# Antibody side-chain changes against a Streptomyces thioredoxin family protein

The target, a thioredoxin family protein from Streptomyces: MKYASAVIEVNSVEQFSELLDTEPRLIVMFTATWCGPCRAIKPEFDRQSMEHGTVTFASVDIDRTPELARQFRIRQVPTFFAIVDGEQHDNFSGANWQRLDDMVHYLASH

The starting antibody Fv, numbered sequentially along its heavy (H:) and light (L:) chains, with target residues left unprefixed below: VH: EVKLLESGPGLVAPSESLSITCTISGFSLTDHGVSWIRQPPGKGLEWLGVIVKEGRTYFNSLFKSRLSITRDNSKSQVFLEMDSLQTDDTAMYYCAKRRAGAGMDYWGQGTSVTVSS VL: EIVMTQSPKFMSTSIGDRVNITCKATQNEPFLITWYQQKPGQSPQALIFLNTVRFTGVPARFTGSGSGTDFTLTINNVKSEDLADYFCLQSNKSPHTFGSGTKLEIK

A model of the two together, with the target as the first chain:
């Protein structure tokens, strides 16, 4: 059973720009509908979004918003970025549950 | 209409301190941060630091021990203070409205500061 | 500190020409670049942010391109009012750093 999610789906460069400007602690997951590993880690991403209310969780579908995928040089999915006050602090690729947990706790403590 | 205006001392003696006031209009300091930048004569731009809308400050590490950025939200003012000025601190000093992901979107006209005995 | 290598340092061009100015980050990560125009005796004016997005009021002849570590500002159909210094900025990491600048002169 899936629980509620606070993940914001980003559908444009303009929407992403607004999130950067308004959200002091932001984690961004680049994903795609055809990506099996993305589907595997998504429930954990959703769960973390509900657990860590001081961190803003966003997802970008690389096929729906390809300009953002190009700007971030997304070469594989899932890929995660940690952003603090508009600055990139960390990134990793792959469905790595420990790295995701570490990234979220880093954002929550900053 | 977004506007920023720097007001500073013009001339400062070596080893003394600099204070510059940035007065803003057209936006609230609770909605947007303010960055400080300088430009030595005939040279490029140097980012000094920022105060974000939440009040956190970030400084360029080259200047961190000498810089202070504070604000008074009710007066729509941001203050830059820099200690122990030397002649190579001579520059045009700017404040600018922060736009995260874009750096700065609106700049003040700048105030010239000369460090000379 | 992130170094933004900007080229060319100087460019002399004619009205109507197309001009390309490049910035390159020496570190391998995806930068989000802002481009500024600084006319003689003036403060910088923002042109492009997020690599490609024009600020309100910026003429369409200014375009930004590139991603990752290589970025270009293109000025199509150069006009006399484009006489200026041009700078890129990375704001991905503190300290935020500018390219060294490109002086554009009009023949």
């Amino acid at each position: 059973m899936k629980y509620a999610s606070a993940v914001i789906e980003v559908n444009s460069v303009e929407q992403f720009s607004e999130l950067l400007d308004t959200e002091p602690r932001l984690i961004v997951m680049f994903t795609a509908t055809w990506c099996g590993p993305c589907r595997a880690i998504k429930p954990e991403f959703d769960r973390q979004s509900m657990e860590h209310g001081t961190v803003t969780f966003a997802s970008v579908d690389i096929d729906r918003t390809p300009e953002l995928a190009r700007q971030f040089r997304i070469r594989q999915v899932p890929t995660f970025f940690a952003i603090v006050d508009g600055e990139q602090h960390d990134n990793f690729s792959g469905a790595n549950w420990q790295r995701l947990d570490d990234m979220v706790h880093y954002l929550a403590s900053h | 209409e977004v506007k920023l205006l720097e007001s500073g001392p013009g001339l400062v003696a070596p080893s003394e301190s600099l204070s510059i006031t940035c007065t803003i209009s057209g936006f609230s300091l609770t909605d947007h941060g303010v960055s400080w930048i300088r430009q030595p004569p005939g040279k490029g731009l140097e980012w000094l630091g920022v105060i974000v809308k939440e009040g956190r400050t970030y400084f360029n590490s080259l200047f961190k021990s000498r810089l202070s950025i504070t604000r008074d939200n009710s007066k729509s003012q941001v203050f830059l203070e820099m200690d122990s000025l030397q002649t190579d601190d001579t520059a045009m000093y700017y404040c600018a409205k922060r736009r995260a992901g874009a750096g700065m979107d609106y700049w003040g006209q700048g105030t010239s500061v000369t460090v000379s005995s | 500190e992130i170094v933004m290598t900007q080229s060319p340092k100087f460019m002399s061009t004619s009205i109507g020409d197309r001009v390309n100015i490049t910035c390159k980050a020496t570190q391998n990560e995806p930068f989000l670049i802002t481009w500024y125009q600084q006319k003689p005796g003036q403060s910088p004016q923002a042109l492009i942010f997020l690599n490609t997005v024009r600020f309100t009021g910026v003429p369409a002849r200014f375009t930004g391109s590139g991603s990752g570590t290589d970025f270009t500002l293109t000025i199509n159909n150069v006009k006399s009012e484009d006489l200026a210094d041009y700078f890129c900025l990375q704001s991905n990491k503190s300290p935020h750093t500018f390219g060294s600048g490109t002086k554009l002169e009009i023949k």

All structures and binding outcomes here came from computation, and none was measured.

1. The first mutant had lysine in place of L:Ser94, a CDR-L3 residue that hydrogen-bonded to the target's Glu87 through both backbone and side chain. Computed binding went down sharply, and the starting design remained the current lead. The lysine lay against Glu87 and formed a salt bridge, but the serine's hydrogen bonds were gone. An exposed, flexible ion pair was probably a poor exchange for short, well-aligned bonds.

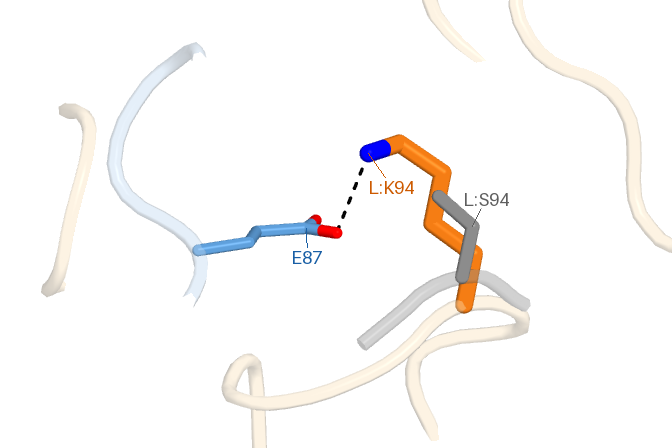
Lysine in place of L:Ser94 near Glu87, with the old side chain gray, the new one orange and the target blue. Dashes in these pictures mark polar contacts in a single prediction; the text counts only contacts that most of the models share.

2. Arginine in place of L:Ser94 was combined with leucine in place of L:Pro30, which rested on Phe72 and Phe81 and bonded to Gln88 through its backbone. The mutant was a poorer predicted binder. Arginine made the same trade as lysine, while leucine only grazed Gln71. L:Phe31 moved onto Gln71, Phe72 and Gln88, and L:Leu32 left Phe72, suggesting that CDR-L1 had rearranged without its proline.

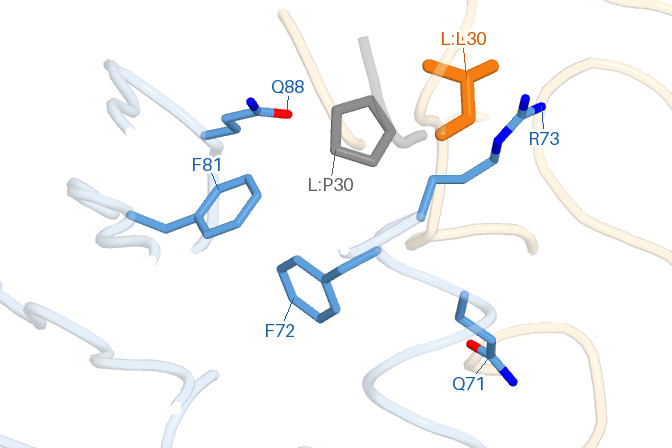
Leucine in place of L:Pro30, with Gln71, Phe72, Arg73, Phe81 and Gln88.

3. This mutant carried leucine in place of H:Lys53 in CDR-H2 and tyrosine in place of H:Arg99 in CDR-H3. The lysine had hydrogen-bonded to the backbone of Thr22, and the arginine to Ser17. The predicted effect was negative. Both new side chains made only marginal contact with this helix, and a new salt bridge from H:Glu54 to Arg25 apparently did not make up for the lost bonds.

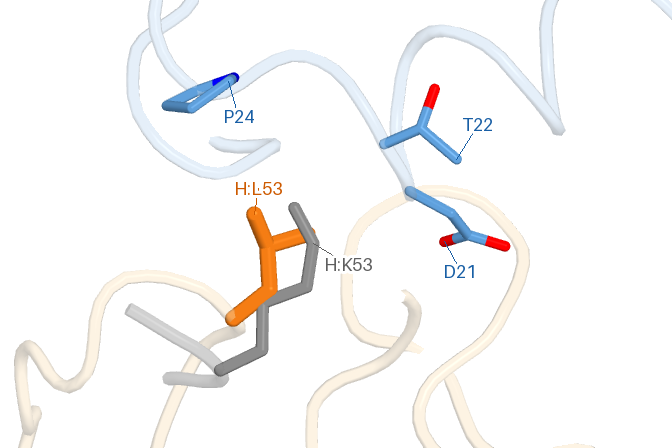
Leucine in place of H:Lys53, with Asp21, Thr22 and Pro24.

4. Asparagine in place of L:Val53 in CDR-L2 came with arginine in place of L:Lys93 in CDR-L3. The valine had lightly brushed Val13, and the lysine Glu87 and Gln88. The pair was predicted to improve binding, and the mutant became the current lead. Asparagine settled against Val13, while arginine stayed peripheral. L:Asn51 also closed on Gln71, and H:Lys53 on Thr22. A snugger overall fit may explain the gain, which could not be assigned to either change.

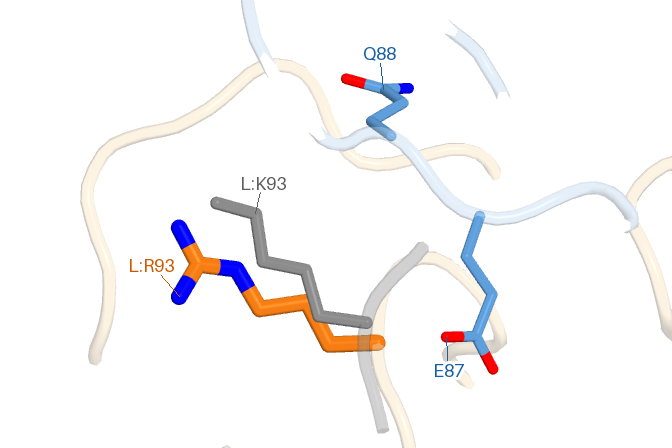
Arginine in place of L:Lys93, with Glu87 and Gln88.

5. Next came serine in place of H:Arg99, which in the current lead leaned against Asp21. Computed binding went up, and the serine was carried forward. It hardly reached Asp21 itself, but the backbone of H:Gly101 now hydrogen-bonded to Ser17 and Asp21, and that of H:Ala102 to Asp21. Removing the long side chain probably let CDR-H3 bring its main chain up to the helix.

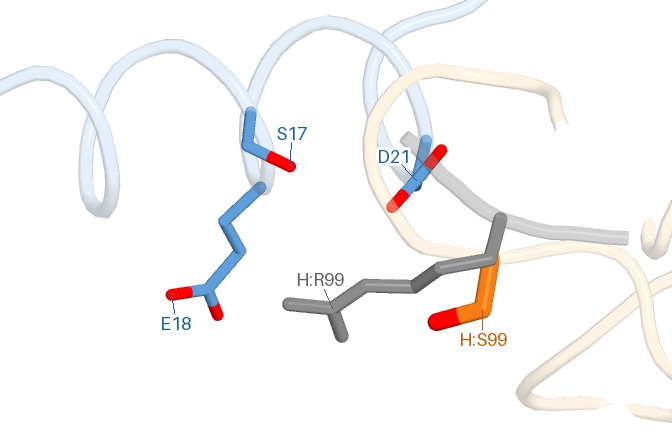
Serine in place of H:Arg99, with Ser17, Glu18 and Asp21.

6. Lysine in place of H:Ala100 was paired with aspartate in place of H:Gly101. Both original residues bonded to Asp21 through their backbones, and the glycine also to Ser17. This was a far poorer predicted binder. No reliable binding arrangement emerged, so its contacts could not be read. Added bulk in a closely fitted loop, or a carboxylate beside Asp21, may have been responsible.

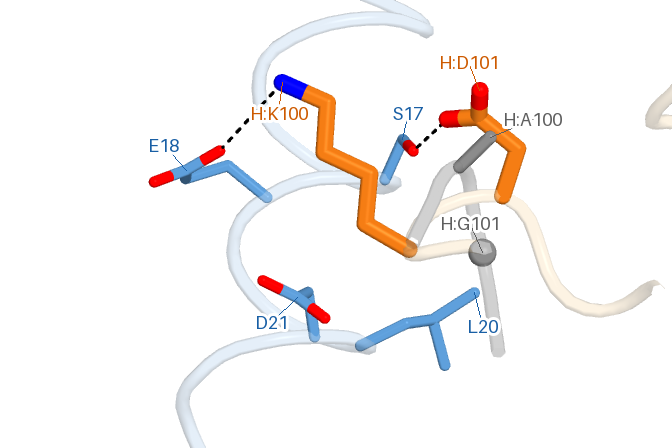
Lysine in place of H:Ala100 and aspartate in place of H:Gly101, with Ser17, Glu18, Leu20 and Asp21.

7. The mutant had threonine in place of H:Lys53, which lay against Thr22, and methionine in place of L:Leu32, which lay against Phe72. These changes were predicted to impair binding. Methionine kept Phe72 and added Gln71, but threonine scarcely reached Thr22. The shorter reach at one site or the greater flexibility at the other could have been the cost.

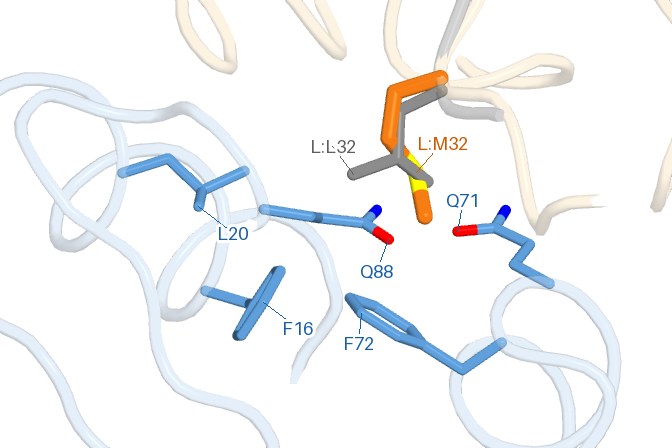
Methionine in place of L:Leu32, with Phe16, Leu20, Gln71, Phe72 and Gln88.

8. Phenylalanine was tried in place of L:Leu50, a CDR-L2 residue that sat against Val13 and Ser17 and bonded to Gln71 through its backbone. The predicted effect was negative. The ring kept those contacts and added Phe16 and Leu20, yet L:Phe49 lost Ser17 and L:Asn53 lost Val13. The larger side chain seemed to gain its contacts by displacing its neighbours.

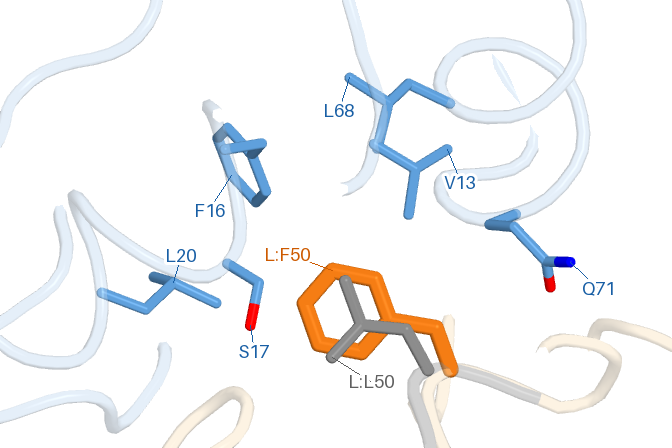
Phenylalanine in place of L:Leu50, with Val13, Phe16, Ser17, Leu20, Leu68 and Gln71.

9. Serine in place of H:Tyr58 accompanied leucine in place of L:Phe31. The tyrosine had both covered and hydrogen-bonded to Asp85, whereas the phenylalanine only skimmed Gln71. Computed binding went down. Leucine was just as peripheral, serine made no lasting contact, and the backbone bond from L:Ser94 to Glu87 disappeared. Serine's hydroxyl probably could not reach Asp85 as tyrosine's had, although that change was not tested alone.

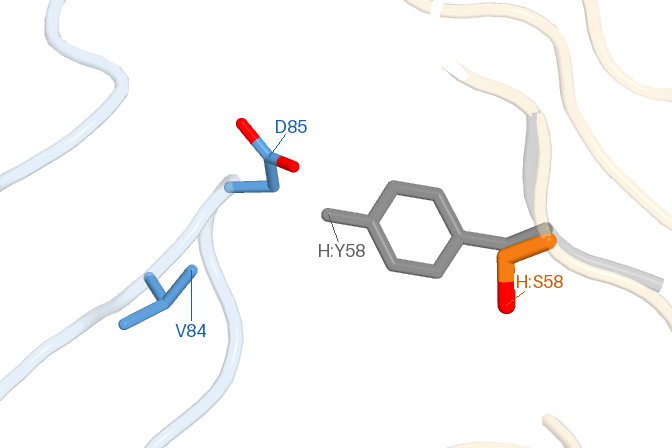
Serine in place of H:Tyr58, with Val84 and Asp85.

10. This mutant had serine in place of H:Ala102 and threonine in place of L:Ser91. The alanine touched Gly86 and bonded to Asp21 through its backbone, while L:Ser91 lay at the margin of Gly86 and Glu87. It was a better predicted binder and became the current lead. H:Ser102 kept the Asp21 bond and added one to the backbone of Leu20. Threonine remained marginal, but neighbouring L:Asn92 settled against Gln88. Either the added hydroxyl or the closer CDR-L3 fit may have helped.

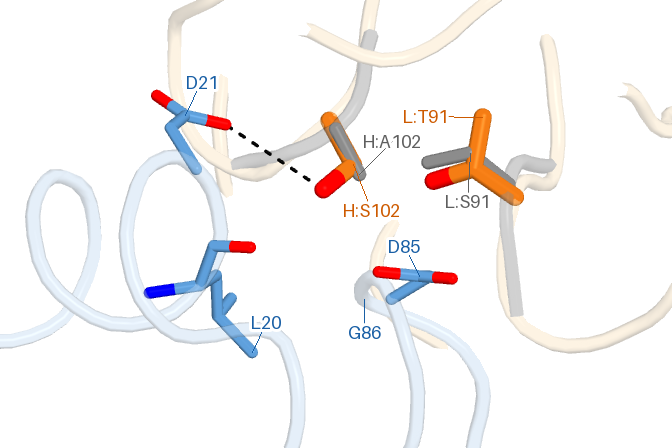
Serine in place of H:Ala102 and threonine in place of L:Ser91, with Leu20, Asp21, Asp85 and Gly86.

11. Proline in place of L:Leu50 was joined by leucine in place of L:Arg93. The old leucine contacted Val13, Ser17 and Gln71, and the arginine only brushed Glu87 and Gln88. The predicted effect was strongly negative. The complex could not be modelled with confidence. Proline restricts the backbone and lacks an amide hydrogen, so it may have distorted CDR-L2, though the other change could have contributed.

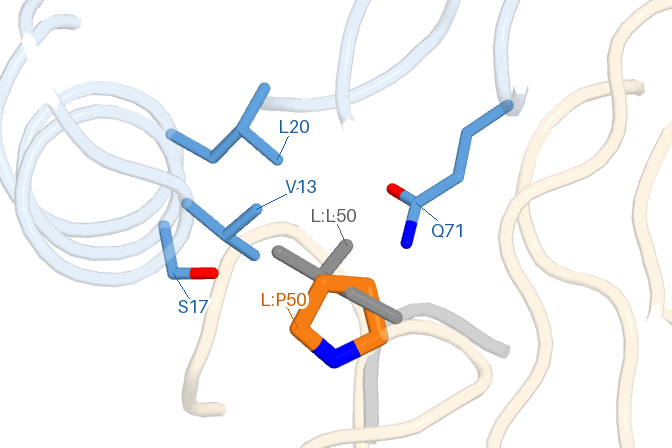
Proline in place of L:Leu50, with Val13, Ser17, Leu20 and Gln71.

12. Valine in place of H:Ser99 came with methionine in place of L:Asn51. The old residues made only light contact, with Asp21 and Gln71 respectively. Computed binding went down steeply. Valine stayed marginal, methionine pressed against Gln71, and the light chain gained hydrogen bonds to Arg73 and Gln88. However, CDR-H3 lost bonds from H:Arg98 to Asp21, H:Gly101 to Ser17 and H:Ser102 to Leu20. Either bulkier residue might have shifted that loop.

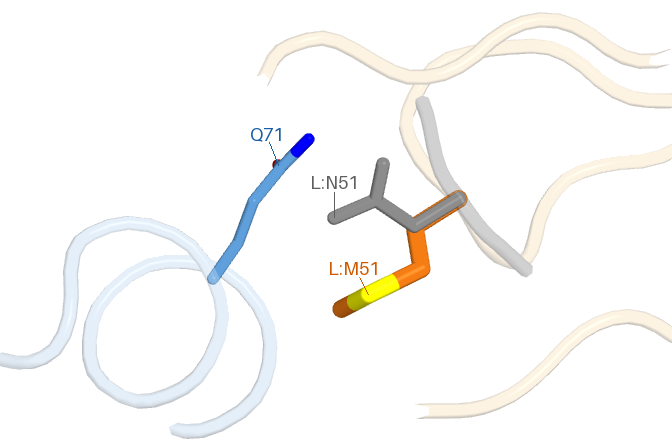
Methionine in place of L:Asn51, with Gln71.

13. The changes were asparagine in place of H:Arg56 and tyrosine in place of L:Thr52. The arginine formed a salt bridge with Asp85, despite lying near the like-charged Arg25, and the threonine hydrogen-bonded to Glu67. The mutant was a poorer predicted binder. Asparagine offered Asp85 a neutral hydrogen bond, tyrosine lay against Arg70 instead of bonding to Glu67, and L:Asn92 loosened from Gln88. Weaker pairing with the acidic residues probably outweighed the relief of repulsion.

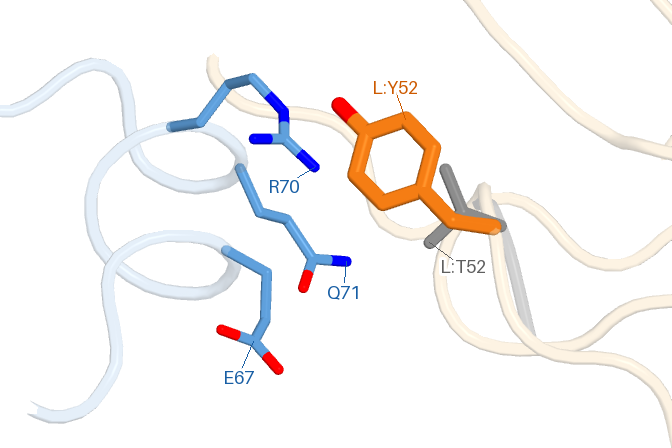
Tyrosine in place of L:Thr52, with Glu67, Arg70 and Gln71.

14. Lysine in place of L:Asn53, which rested on Val13, was combined with arginine in place of L:Thr91, at the fringe of Gly86 and Glu87. The pair was predicted to impair binding. Lysine kept Val13 and formed a salt bridge with Glu14, and arginine bonded to the backbone of Gly86. The heavy chain gained contacts with Leu20 and Asp21 but lost others with Ser17, Asp21 and Asp85, suggesting that the long side chains had disturbed its seating.

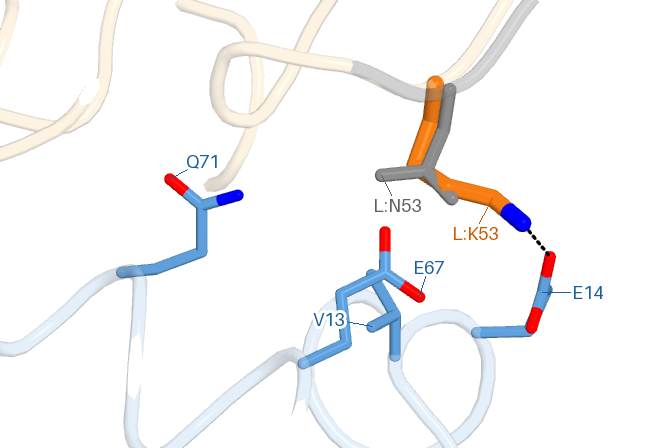
Lysine in place of L:Asn53, with Val13, Glu14, Glu67 and Gln71.

15. Histidine was tried in place of L:Asn51, which made slight contact with Gln71. This mutant was a much poorer predicted binder. The ring pressed against Gln71, and although new hydrogen bonds formed elsewhere, those from H:Arg98 to Asp21, H:Ser102 to Leu20 and L:Pro30 to Gln88 were lost. The same heavy-chain losses had accompanied methionine here, so extra bulk at this position may have tilted the whole antibody.

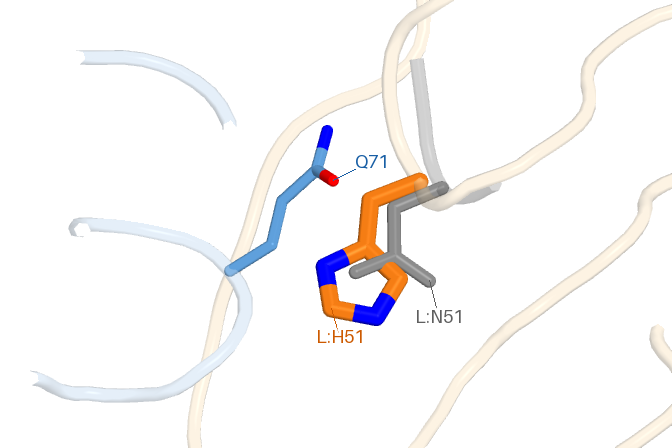
Histidine in place of L:Asn51, with Gln71.

16. Leucine in place of H:Lys53 was paired with serine in place of L:Asn92. The lysine lay against Thr22 and bonded to its backbone, while the asparagine lay against Gln88 and shared a main-chain hydrogen bond with it. The predicted effect was large and negative. Leucine kept only the packing, and serine only the main-chain bond. H:Gly101 also lost Ser17, and H:Ser102 lost Leu20. Weakening both anchors may have loosened CDR-H3.

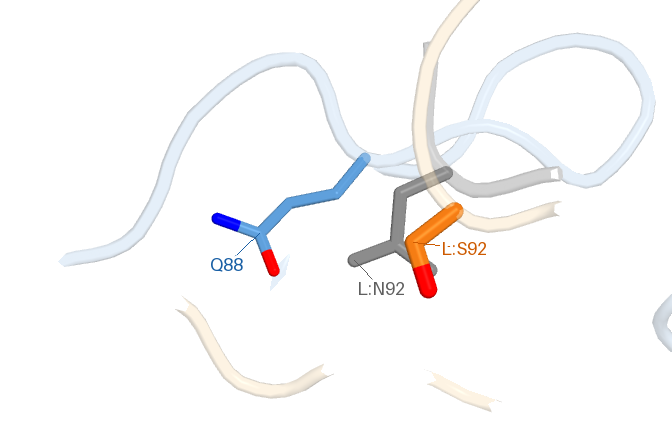
Serine in place of L:Asn92, with Gln88.

The best design overall was mutant 10, a far better predicted binder than the start, with a confidently modelled interface. It carried H:Ser99, H:Ser102, L:Asn53, L:Thr91 and L:Arg93.

Its sequences were: VH: EVKLLESGPGLVAPSESLSITCTISGFSLTDHGVSWIRQPPGKGLEWLGVIVKEGRTYFNSLFKSRLSITRDNSKSQVFLEMDSLQTDDTAMYYCAKRSAGSGMDYWGQGTSVTVSS VL: EIVMTQSPKFMSTSIGDRVNITCKATQNEPFLITWYQQKPGQSPQALIFLNTNRFTGVPARFTGSGSGTDFTLTINNVKSEDLADYFCLQTNRSPHTFGSGTKLEIK

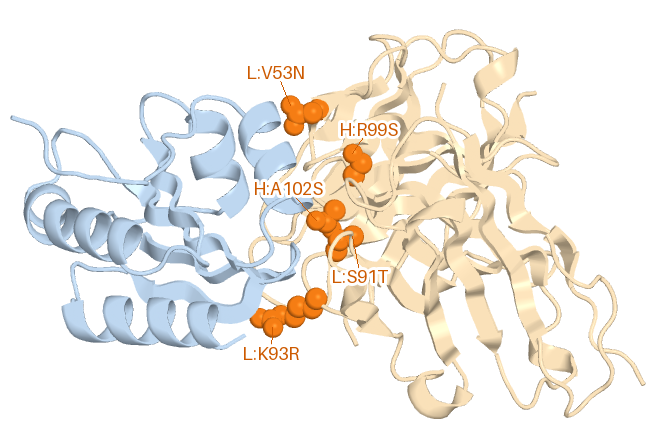
The final complex, with the target pale blue, the binder pale orange and side chains that differ from the start as orange spheres.

Along the target helix bearing Ser17, Leu20 and Asp21, the predictions favored small CDR-H3 residues that left the backbone free to hydrogen-bond: H:Ser99, H:Ala100, H:Gly101 and H:Ser102. Across Asp85, Glu87 and Gln88, they favored keeping well-placed polar partners, namely H:Arg56, H:Tyr58, L:Ser94 and L:Asn92, with H:Lys53 reaching the backbone of Thr22 and L:Thr52 reaching Glu67. The nonpolar surfaces suited moderate side chains, with L:Pro30 and L:Leu32 at Phe72 and L:Leu50 at Val13. Many of these preferences rested on paired changes.

The clearest things to avoid, being isolated by single changes, were an aromatic ring at L:50 or L:51, lysine at L:94 and arginine at H:99. Added packing or a new salt bridge was not favored when it cost existing hydrogen bonds or displaced neighbouring contacts.